# Designing a minibinder against an SRPBCC family protein

The surface covered by this binder is largely hydrophobic and is assembled from helix, strands and connecting loops. It belongs to an SRPBCC family protein from the Terrabacteria group, possibly a single domain of it. The binder has 63 residues and meets the target with two helices.

Target sequence: MPKLEFSADVVVRTSPERAFDYFADYHHVAQVLQGVTHWEPISSRSAGIGARYKVELTAMGFPLRSVLRLDRWRKPHEIGWVSESGLIKQEGGFTFTKVPEGVHVGLRIVYEPPASVIGFAVAKSVDWVVRQQLQQAMERIRDTLESAGT

Starting binder: SKEEKKKAVRKLVKIFKKLLPEQVKLLKKLEKNGGSEETIKEVKQIIWFLDFFLNFMQGYLQQ

Predicted complex (target, then binder):
């Protein structure tokens, strides 16, 4: 089953450490990932490898839950997660690379859609919307980081 | 072309808004009637995936 991959990239005039710390806060990750209604830490730590988050949405009054686990944490270079519950097969992460103008922040998200043809055909019809919304969200965060301190 | 893109997205939203409750109804039926765990899991995955794209499309229309 082919996987769906989405990415967004911005260069932010700030330090890699400041960008990393911004995205280390799960509330800010939720701003980019518009597909969830609630993010909640369910482990004793909310940072570092092994931190786990419940993500929940309600579809027509029916709650659906998934668990994401951080599996990469290399300050200030990388934050990454994988799905753990098996309901939704998703992984993703942020990379932070020093560049002359500041830091290049890359976002990558990979979904494995259900085996049904509906999931893949539908996704291909709208993948451009996802890319555009992710890129715009990253650009808004760039503007926030640049206005709050350089 | 911005108006054309919004029109296309509105059409897709209508389709997803019809598909999503159909899958939720199917899920409720399967759970009531003892459907296989594999089939129930697959329908839940479809619901999550439809909701994922619907949220992005609705965000696009609100900007």
């Amino acid at each position: 089953m082919p996987k769906l991959e989405f990415s967004a990239d911005v260069v932010v005039r700030t330090s890699p450490e400041r960008a990393f710390d911004y995205f280390a806060d799960y509330h800010h990750v939720a701003q980019v990932l518009q597909g969830v209604t609630h993010w909640e830490p369910i482990s004793s730590r909310s940072a570092g490898i092994g931190a786990r988050y419940k993500v929940e949405l309600t579809a027509m009054g029916f709650p659906l839950r998934s668990v994401l686990r951080l599996d990469r944490w290399r300050k200030p270079h990388e934050i990454g997660w994988v799905s753990e519950s098996g309901l939704i097969k998703q992984e993703g992460g942020f990379t932070f690379t020093k560049v002359p103008e500041g830091v290049h922040v890359g976002l990558r998200i990979v979904y494995e859609p259900p085996a049904s043809v509906i999931g893949f055909a539908v996704a291909k019809s709208v993948d451009w919307v996802v890319r555009q919304q992710l890129q715009q969200a990253m650009e808004r965060i760039r503007d926030t980081l640049e206005s709050a301190g350089t | 072309s911005k108006e054309e893109k919004k029109k296309a997205v509105r059409k897709l939203v209508k389709i997803f808004k019809k598909l999503l409750p159909e899958q939720v109804k199917l899920l409720k039926k399967l759970e009531k009637n003892g459907g296989s765990e594999e089939t129930i899991k697959e329908v839940k995955q479809i619901i999550w995936f439809l909701d994922f794209f619907l949220n992005f499309m609705q965000g696009y229309l609100q900007q």

Nothing here is measured: all structures and outcomes are computed predictions. Each variant makes one change to the incumbent, the best design so far, and is compared with it.

## Tyr60 to Ile

Changing Tyr60 to Ile in the binder's second helix makes the modelled interaction weaker. Tyrosine lies against the target's Trp128, Val129 and Gln132. Isoleucine keeps Val129 and finds Gln133 but gives up the others, suggesting that a short, branched side chain cannot span this stretch of target helix.

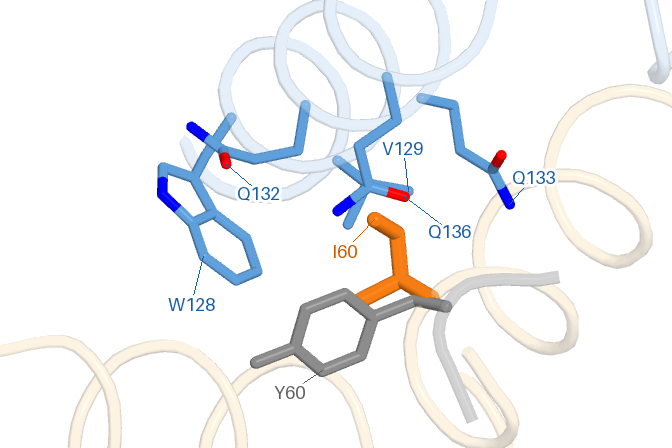
Binder Tyr60 to Ile, with the old side chain gray, the new one orange, and target residues including Trp128, Val129 and Gln132 blue. Throughout, dashed lines are the polar contacts of just the one model drawn; the discussion ignores those that don't recur across predictions.

## Phe49 to Asn

Phe49 to Asn, also in the second helix, leaves predicted binding about level. The ring's contacts with the target's Pro113 and Ala123 disappear, while asparagine stays beside Pro114 and hydrogen-bonds to Tyr111 and the Gly119 backbone. These bonds may offset the lost packing. The incumbent keeps Phe49.

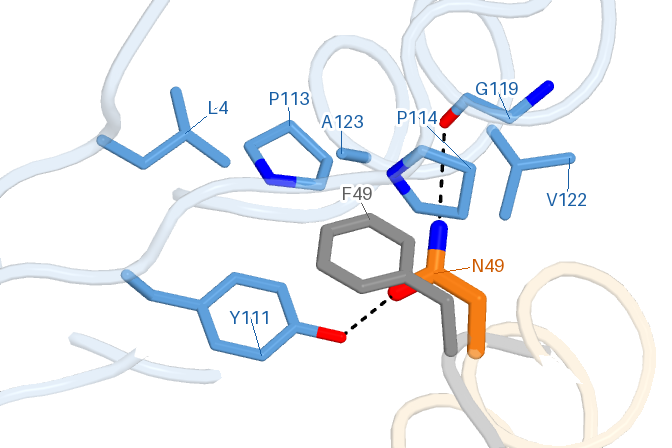
Phe49 to Asn near target Tyr111, Pro114 and Gly119.

## Met57 to Arg

Replacing Met57 with Arg in the second helix brings a large predicted loss. Methionine rests on the target's Val126, whereas the arginine variant cannot be placed reliably on the target. A long, charged side chain may fit poorly here, but there are no dependable contacts to confirm this.

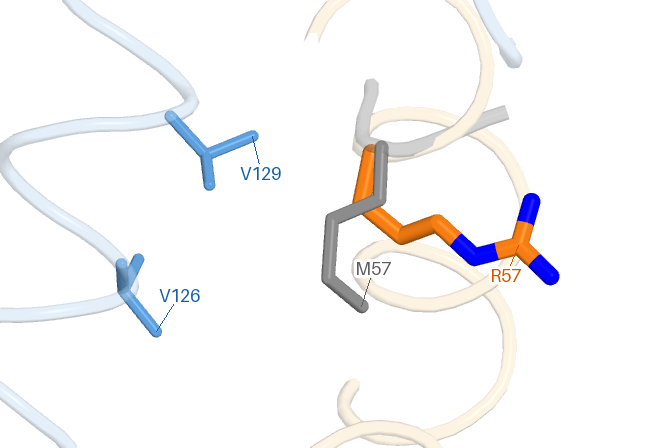
Met57 to Arg with target Val126 and Val129.

## Lys41 to Arg

With Lys41 changed to Arg, the score hardly moves. Both side chains carry a positive charge and, from the second helix, only graze the target's Gly86 and Leu87. Lysine stays.

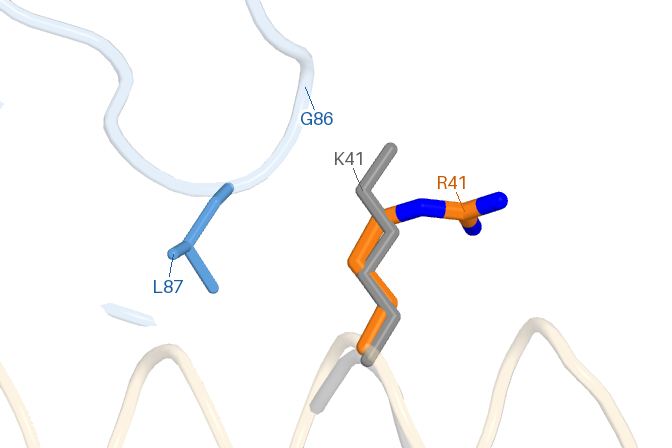
Lys41 to Arg beside target Gly86 and Leu87.

## Gln63 to Asn

Gln63 to Asn, at the binder's C-terminus, makes no appreciable predicted difference. Glutamine skims the target's Gln132, Gln133 and Gln136, and the shorter amide hydrogen-bonds to Gln133. A bond on a flexible tail probably adds little, since water competes for it. The change is not kept.

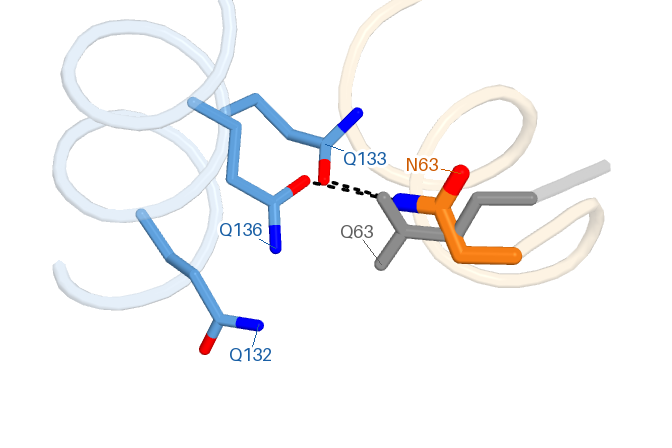
Gln63 to Asn near target Gln132, Gln133 and Gln136.

## Val9 to Leu

In the first helix, Val9 to Leu is neutral by the score. Leucine retains valine's contact with the target's Trp128 and extends to Val126 and Val129. The extra reach earns no evident reward, so valine remains.

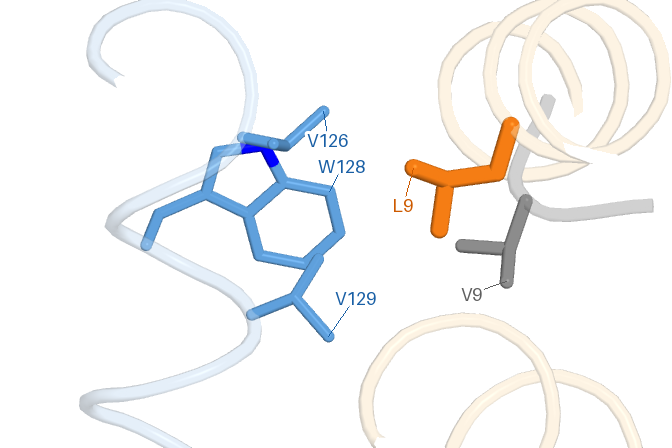
Val9 to Leu with target Val126, Trp128 and Val129.

## Phe56 to Trp

Phe56 to Trp, in the second helix, is predicted to bind about as well as the incumbent. The larger ring preserves contacts with the target's Gln34, Val130, Gln133 and Leu134 and adds Leu33. The site seems to have spare room, but this variant is not adopted.

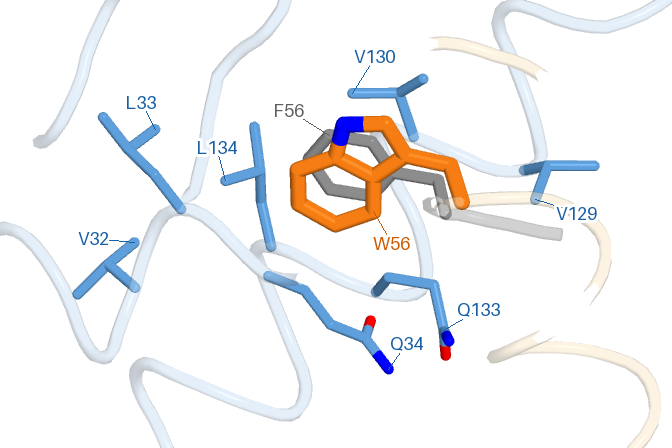
Phe56 to Trp among target Leu33, Gln34, Val130, Gln133 and Leu134.

## Phe49 to Tyr

When Phe49 becomes Tyr, the modelled interaction gets stronger. The ring stays against the target's Tyr111 and Pro113 but trades Pro114, Gly119 and Ala123 for Leu4, Ile88 and Val117. The binder's neighboring Trp48 also reaches Tyr111, while leaving Val55 and Arg65.

No hydrogen bond is evident for the added hydroxyl, so the benefit may come from better seating of the aromatic rings. This variant becomes the incumbent.

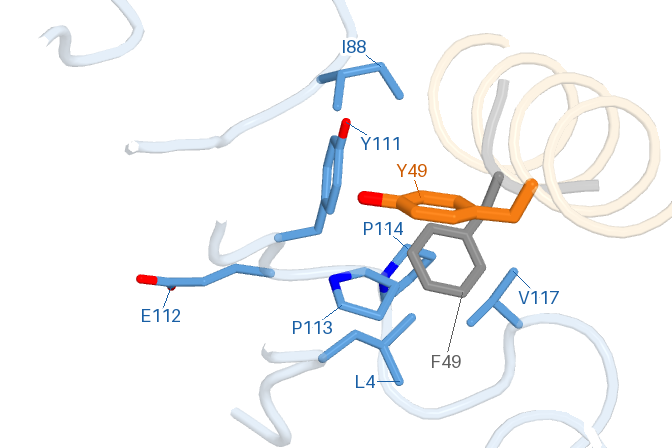
Phe49 to Tyr among target Leu4, Ile88, Tyr111, Pro113 and Val117.

## Trp48 to Ala

Trp48 to Ala is predicted to diminish binding sharply. From the second helix, tryptophan bridges the target's strand residues Leu57, Leu64 and Tyr111 and the loop residue Ile88. Alanine reaches only Ile88, and the binder's Lys44 and Asp51 lose their contacts with Leu64 and Leu57, respectively. Removing the ring probably leaves a hydrophobic hollow unfilled.

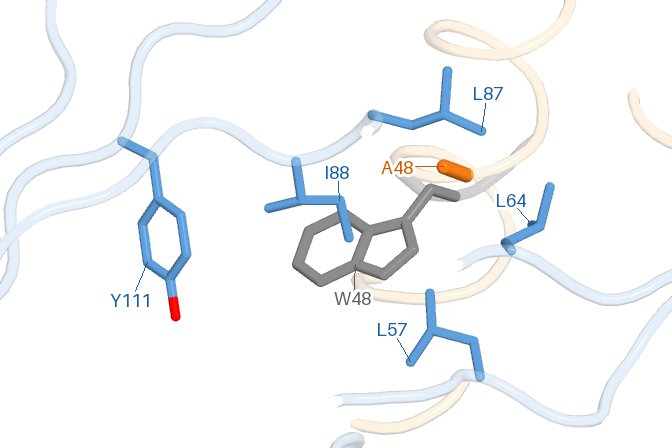
Trp48 to Ala with target Leu57, Leu64, Ile88 and Tyr111.

## Trp48 to Met

Changing Trp48 to Met gives a variant that is far inferior by the score. Methionine retains the target's Leu57, Leu64 and Ile88 and adds Leu87, but misses Tyr111. The binder's Tyr49 also loses Ile88 and Val117. Hydrophobicity alone appears insufficient, perhaps because a flexible chain cannot replace a broad, rigid ring.

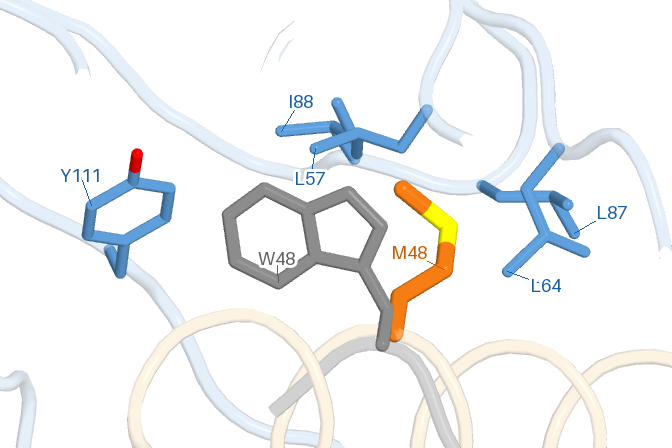
Trp48 to Met with target Leu57, Leu64, Leu87, Ile88 and Tyr111.

## Phe53 to Leu

Phe53 to Leu, in the second helix, is predicted to bind worse. Leucine still meets the target's Ala123 and Val126, but not phenylalanine's other partners, Leu4, Ile118 and Val130. The smaller side chain seems unable to bridge the target's helix and its first strand.

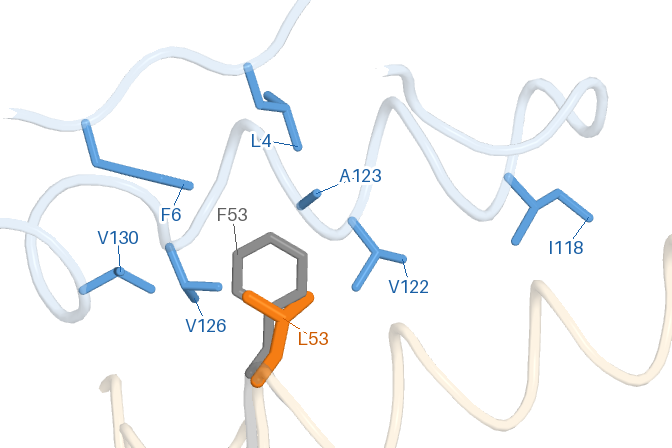
Phe53 to Leu near target Leu4, Ile118, Ala123, Val126 and Val130.

## Val24 to Met

Predicted binding holds steady when Val24, in the first helix, becomes Met. Either residue touches the target's Met60 and Phe62, so valine apparently supplies enough nonpolar surface already. It stays in place.

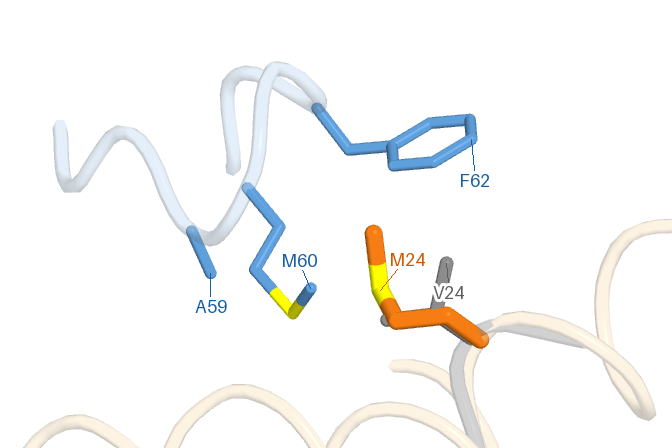
Val24 to Met beside target Met60 and Phe62.

## Met57 to Trp

Met57 to Trp makes the modelled interaction much weaker. In this incumbent, methionine only brushes the target's Val126 and Val129, and tryptophan presses more fully against both. Those contacts do not explain the loss. Together with the arginine result, it suggests that this position tolerates larger side chains poorly.

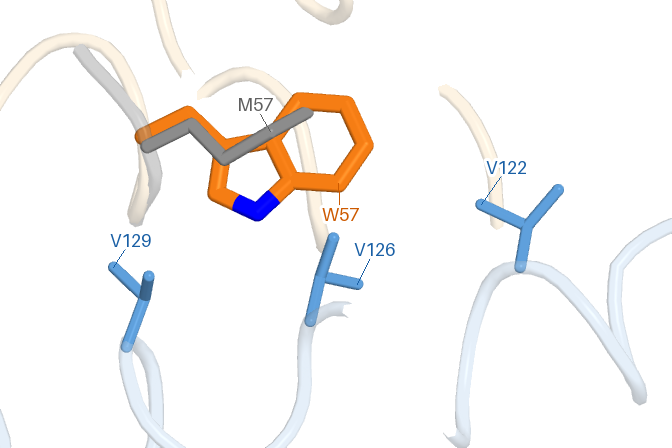
Met57 to Trp with target Val122, Val126 and Val129.

## Phe56 to Tyr

Changing Phe56 to Tyr is predicted to boost binding. Tyrosine keeps the target's Val130, Gln133 and Leu134 and also reaches Val36 in a loop, with no evident hydrogen bond. Tryptophan brought no gain on the earlier incumbent, so shape may matter more than added bulk. The incumbent now carries both Tyr49 and Tyr56.

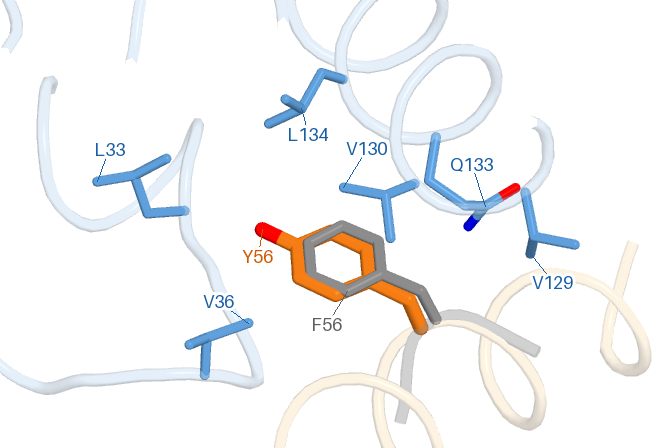
Phe56 to Tyr among target Val36, Val130, Gln133 and Leu134.

## Trp48 to Phe

Trp48 to Phe yields a predicted loss. Phenylalanine meets the same target residues, Leu57, Leu64, Ile88 and Tyr111, although the binder's Lys44 loses Leu64. The setback is milder than with alanine or methionine, which suggests that an aromatic ring helps and that tryptophan's larger one fills the site best.

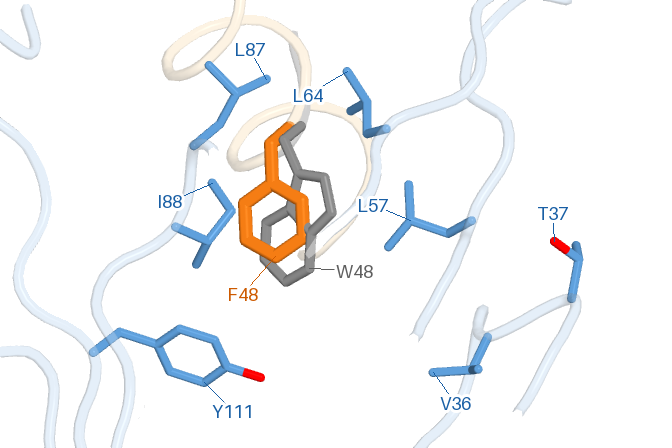
Trp48 to Phe with target Leu57, Leu64, Ile88 and Tyr111.

## Phe52 to Met

Phe52 to Met, in the second helix, scores much like the incumbent. Methionine holds the target's Val36 and Tyr111 but releases Phe6 and Val130. Meanwhile, the binder's Trp48 exchanges Tyr111 for Val55 and Arg65, a rearrangement that may compensate. Phenylalanine is retained.

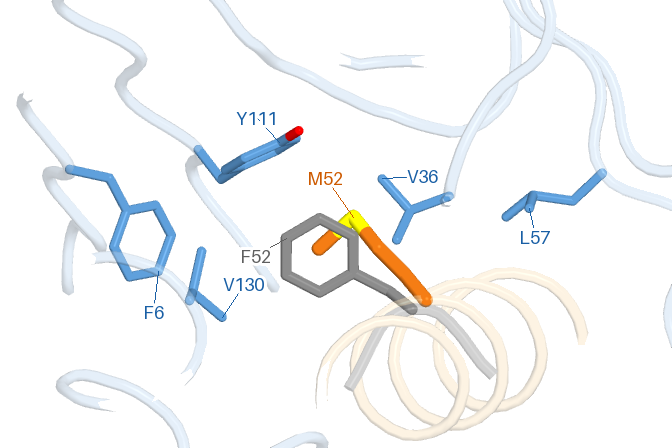
Phe52 to Met among target Phe6, Val36, Tyr111 and Val130.

## Gln63 to Ser

Shortening Gln63 to Ser leaves the prediction essentially unchanged. In this incumbent, glutamine hydrogen-bonds to the target's Gln136, while serine makes only glancing contact with Gln133 and Gln136. As with asparagine, bonding at the tail seems to matter little. Glutamine stays.

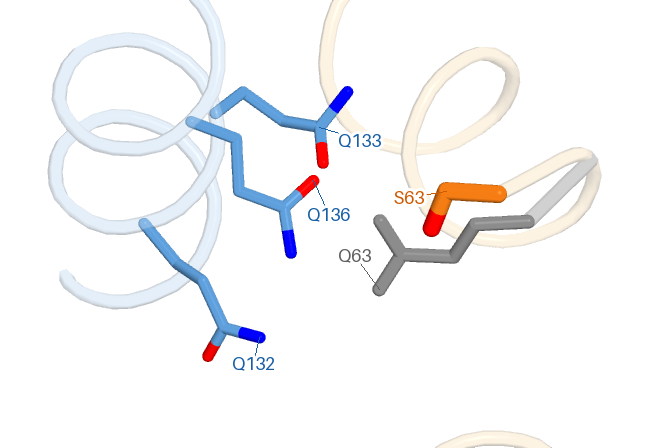
Gln63 to Ser near target Gln133 and Gln136.

## Phe53 to Met

With Phe53 changed to Met, the design is predicted to bind far worse. Methionine keeps the target's Val126 and Val130 but loses Leu4, and the binder's Glu42 parts from Pro114. Both replacements at position 53 miss Leu4, suggesting that the ring's reach matters. The contacts do not show why methionine costs more than leucine.

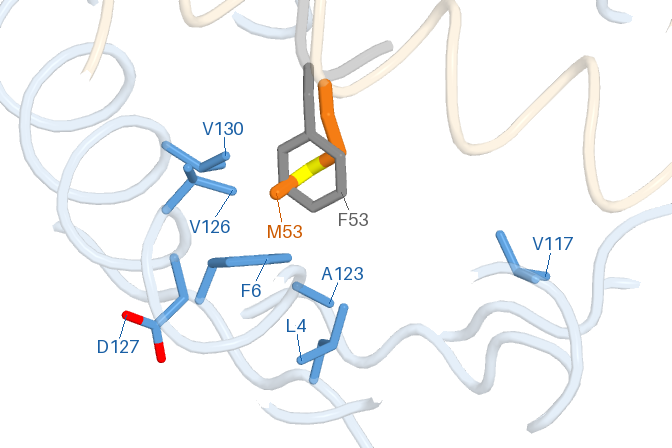
Phe53 to Met near target Leu4, Val126 and Val130.

## The final design

The best design carries Phe49 to Tyr and Phe56 to Tyr. It is far superior to the starting binder by the score, and its interface is modelled with confidence.

Final binder: SKEEKKKAVRKLVKIFKKLLPEQVKLLKKLEKNGGSEETIKEVKQIIWYLDFFLNYMQGYLQQ

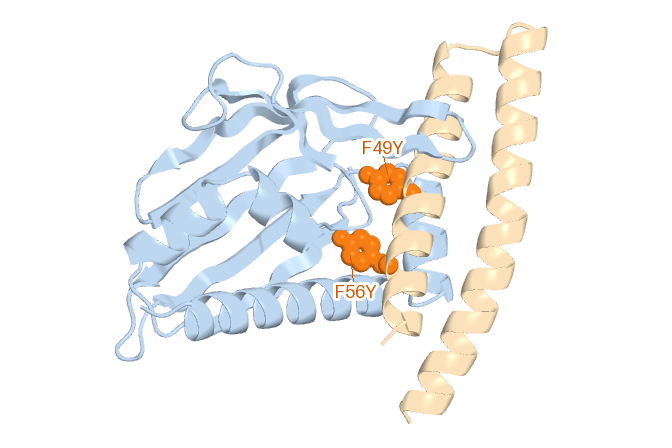
The whole final complex, with the target pale blue, the binder pale orange, and the changed side chains, Tyr49 and Tyr56, as orange spheres.

## What this target wants from a binder

The predictions favor a run of aromatic side chains on the binder's second helix. Position 48 prefers tryptophan, against the target's Leu57, Leu64, Ile88 and Tyr111. Position 53 prefers phenylalanine, linking the target's Leu4 to Val126 and Val130. Tyrosine does best at 49, beside the target's Tyr111 and Pro113, and at 56, between its Val36 and Leu134. At 60, tyrosine covers the target's Trp128 and Gln132, which isoleucine misses.

The first helix adds nonpolar contacts, for which valine suffices at 9 and 24. Position 52 accepts phenylalanine or methionine, and the peripheral positions 41 and 63 tolerate the polar alternatives tried.

The predictions argue against shrinking the side chains at 48, 53 and 60, and against replacing Met57 with a charged or bulky residue. An extra contact or hydrogen bond does not by itself assure a predicted gain; fitting the ring to its site appears to count for more.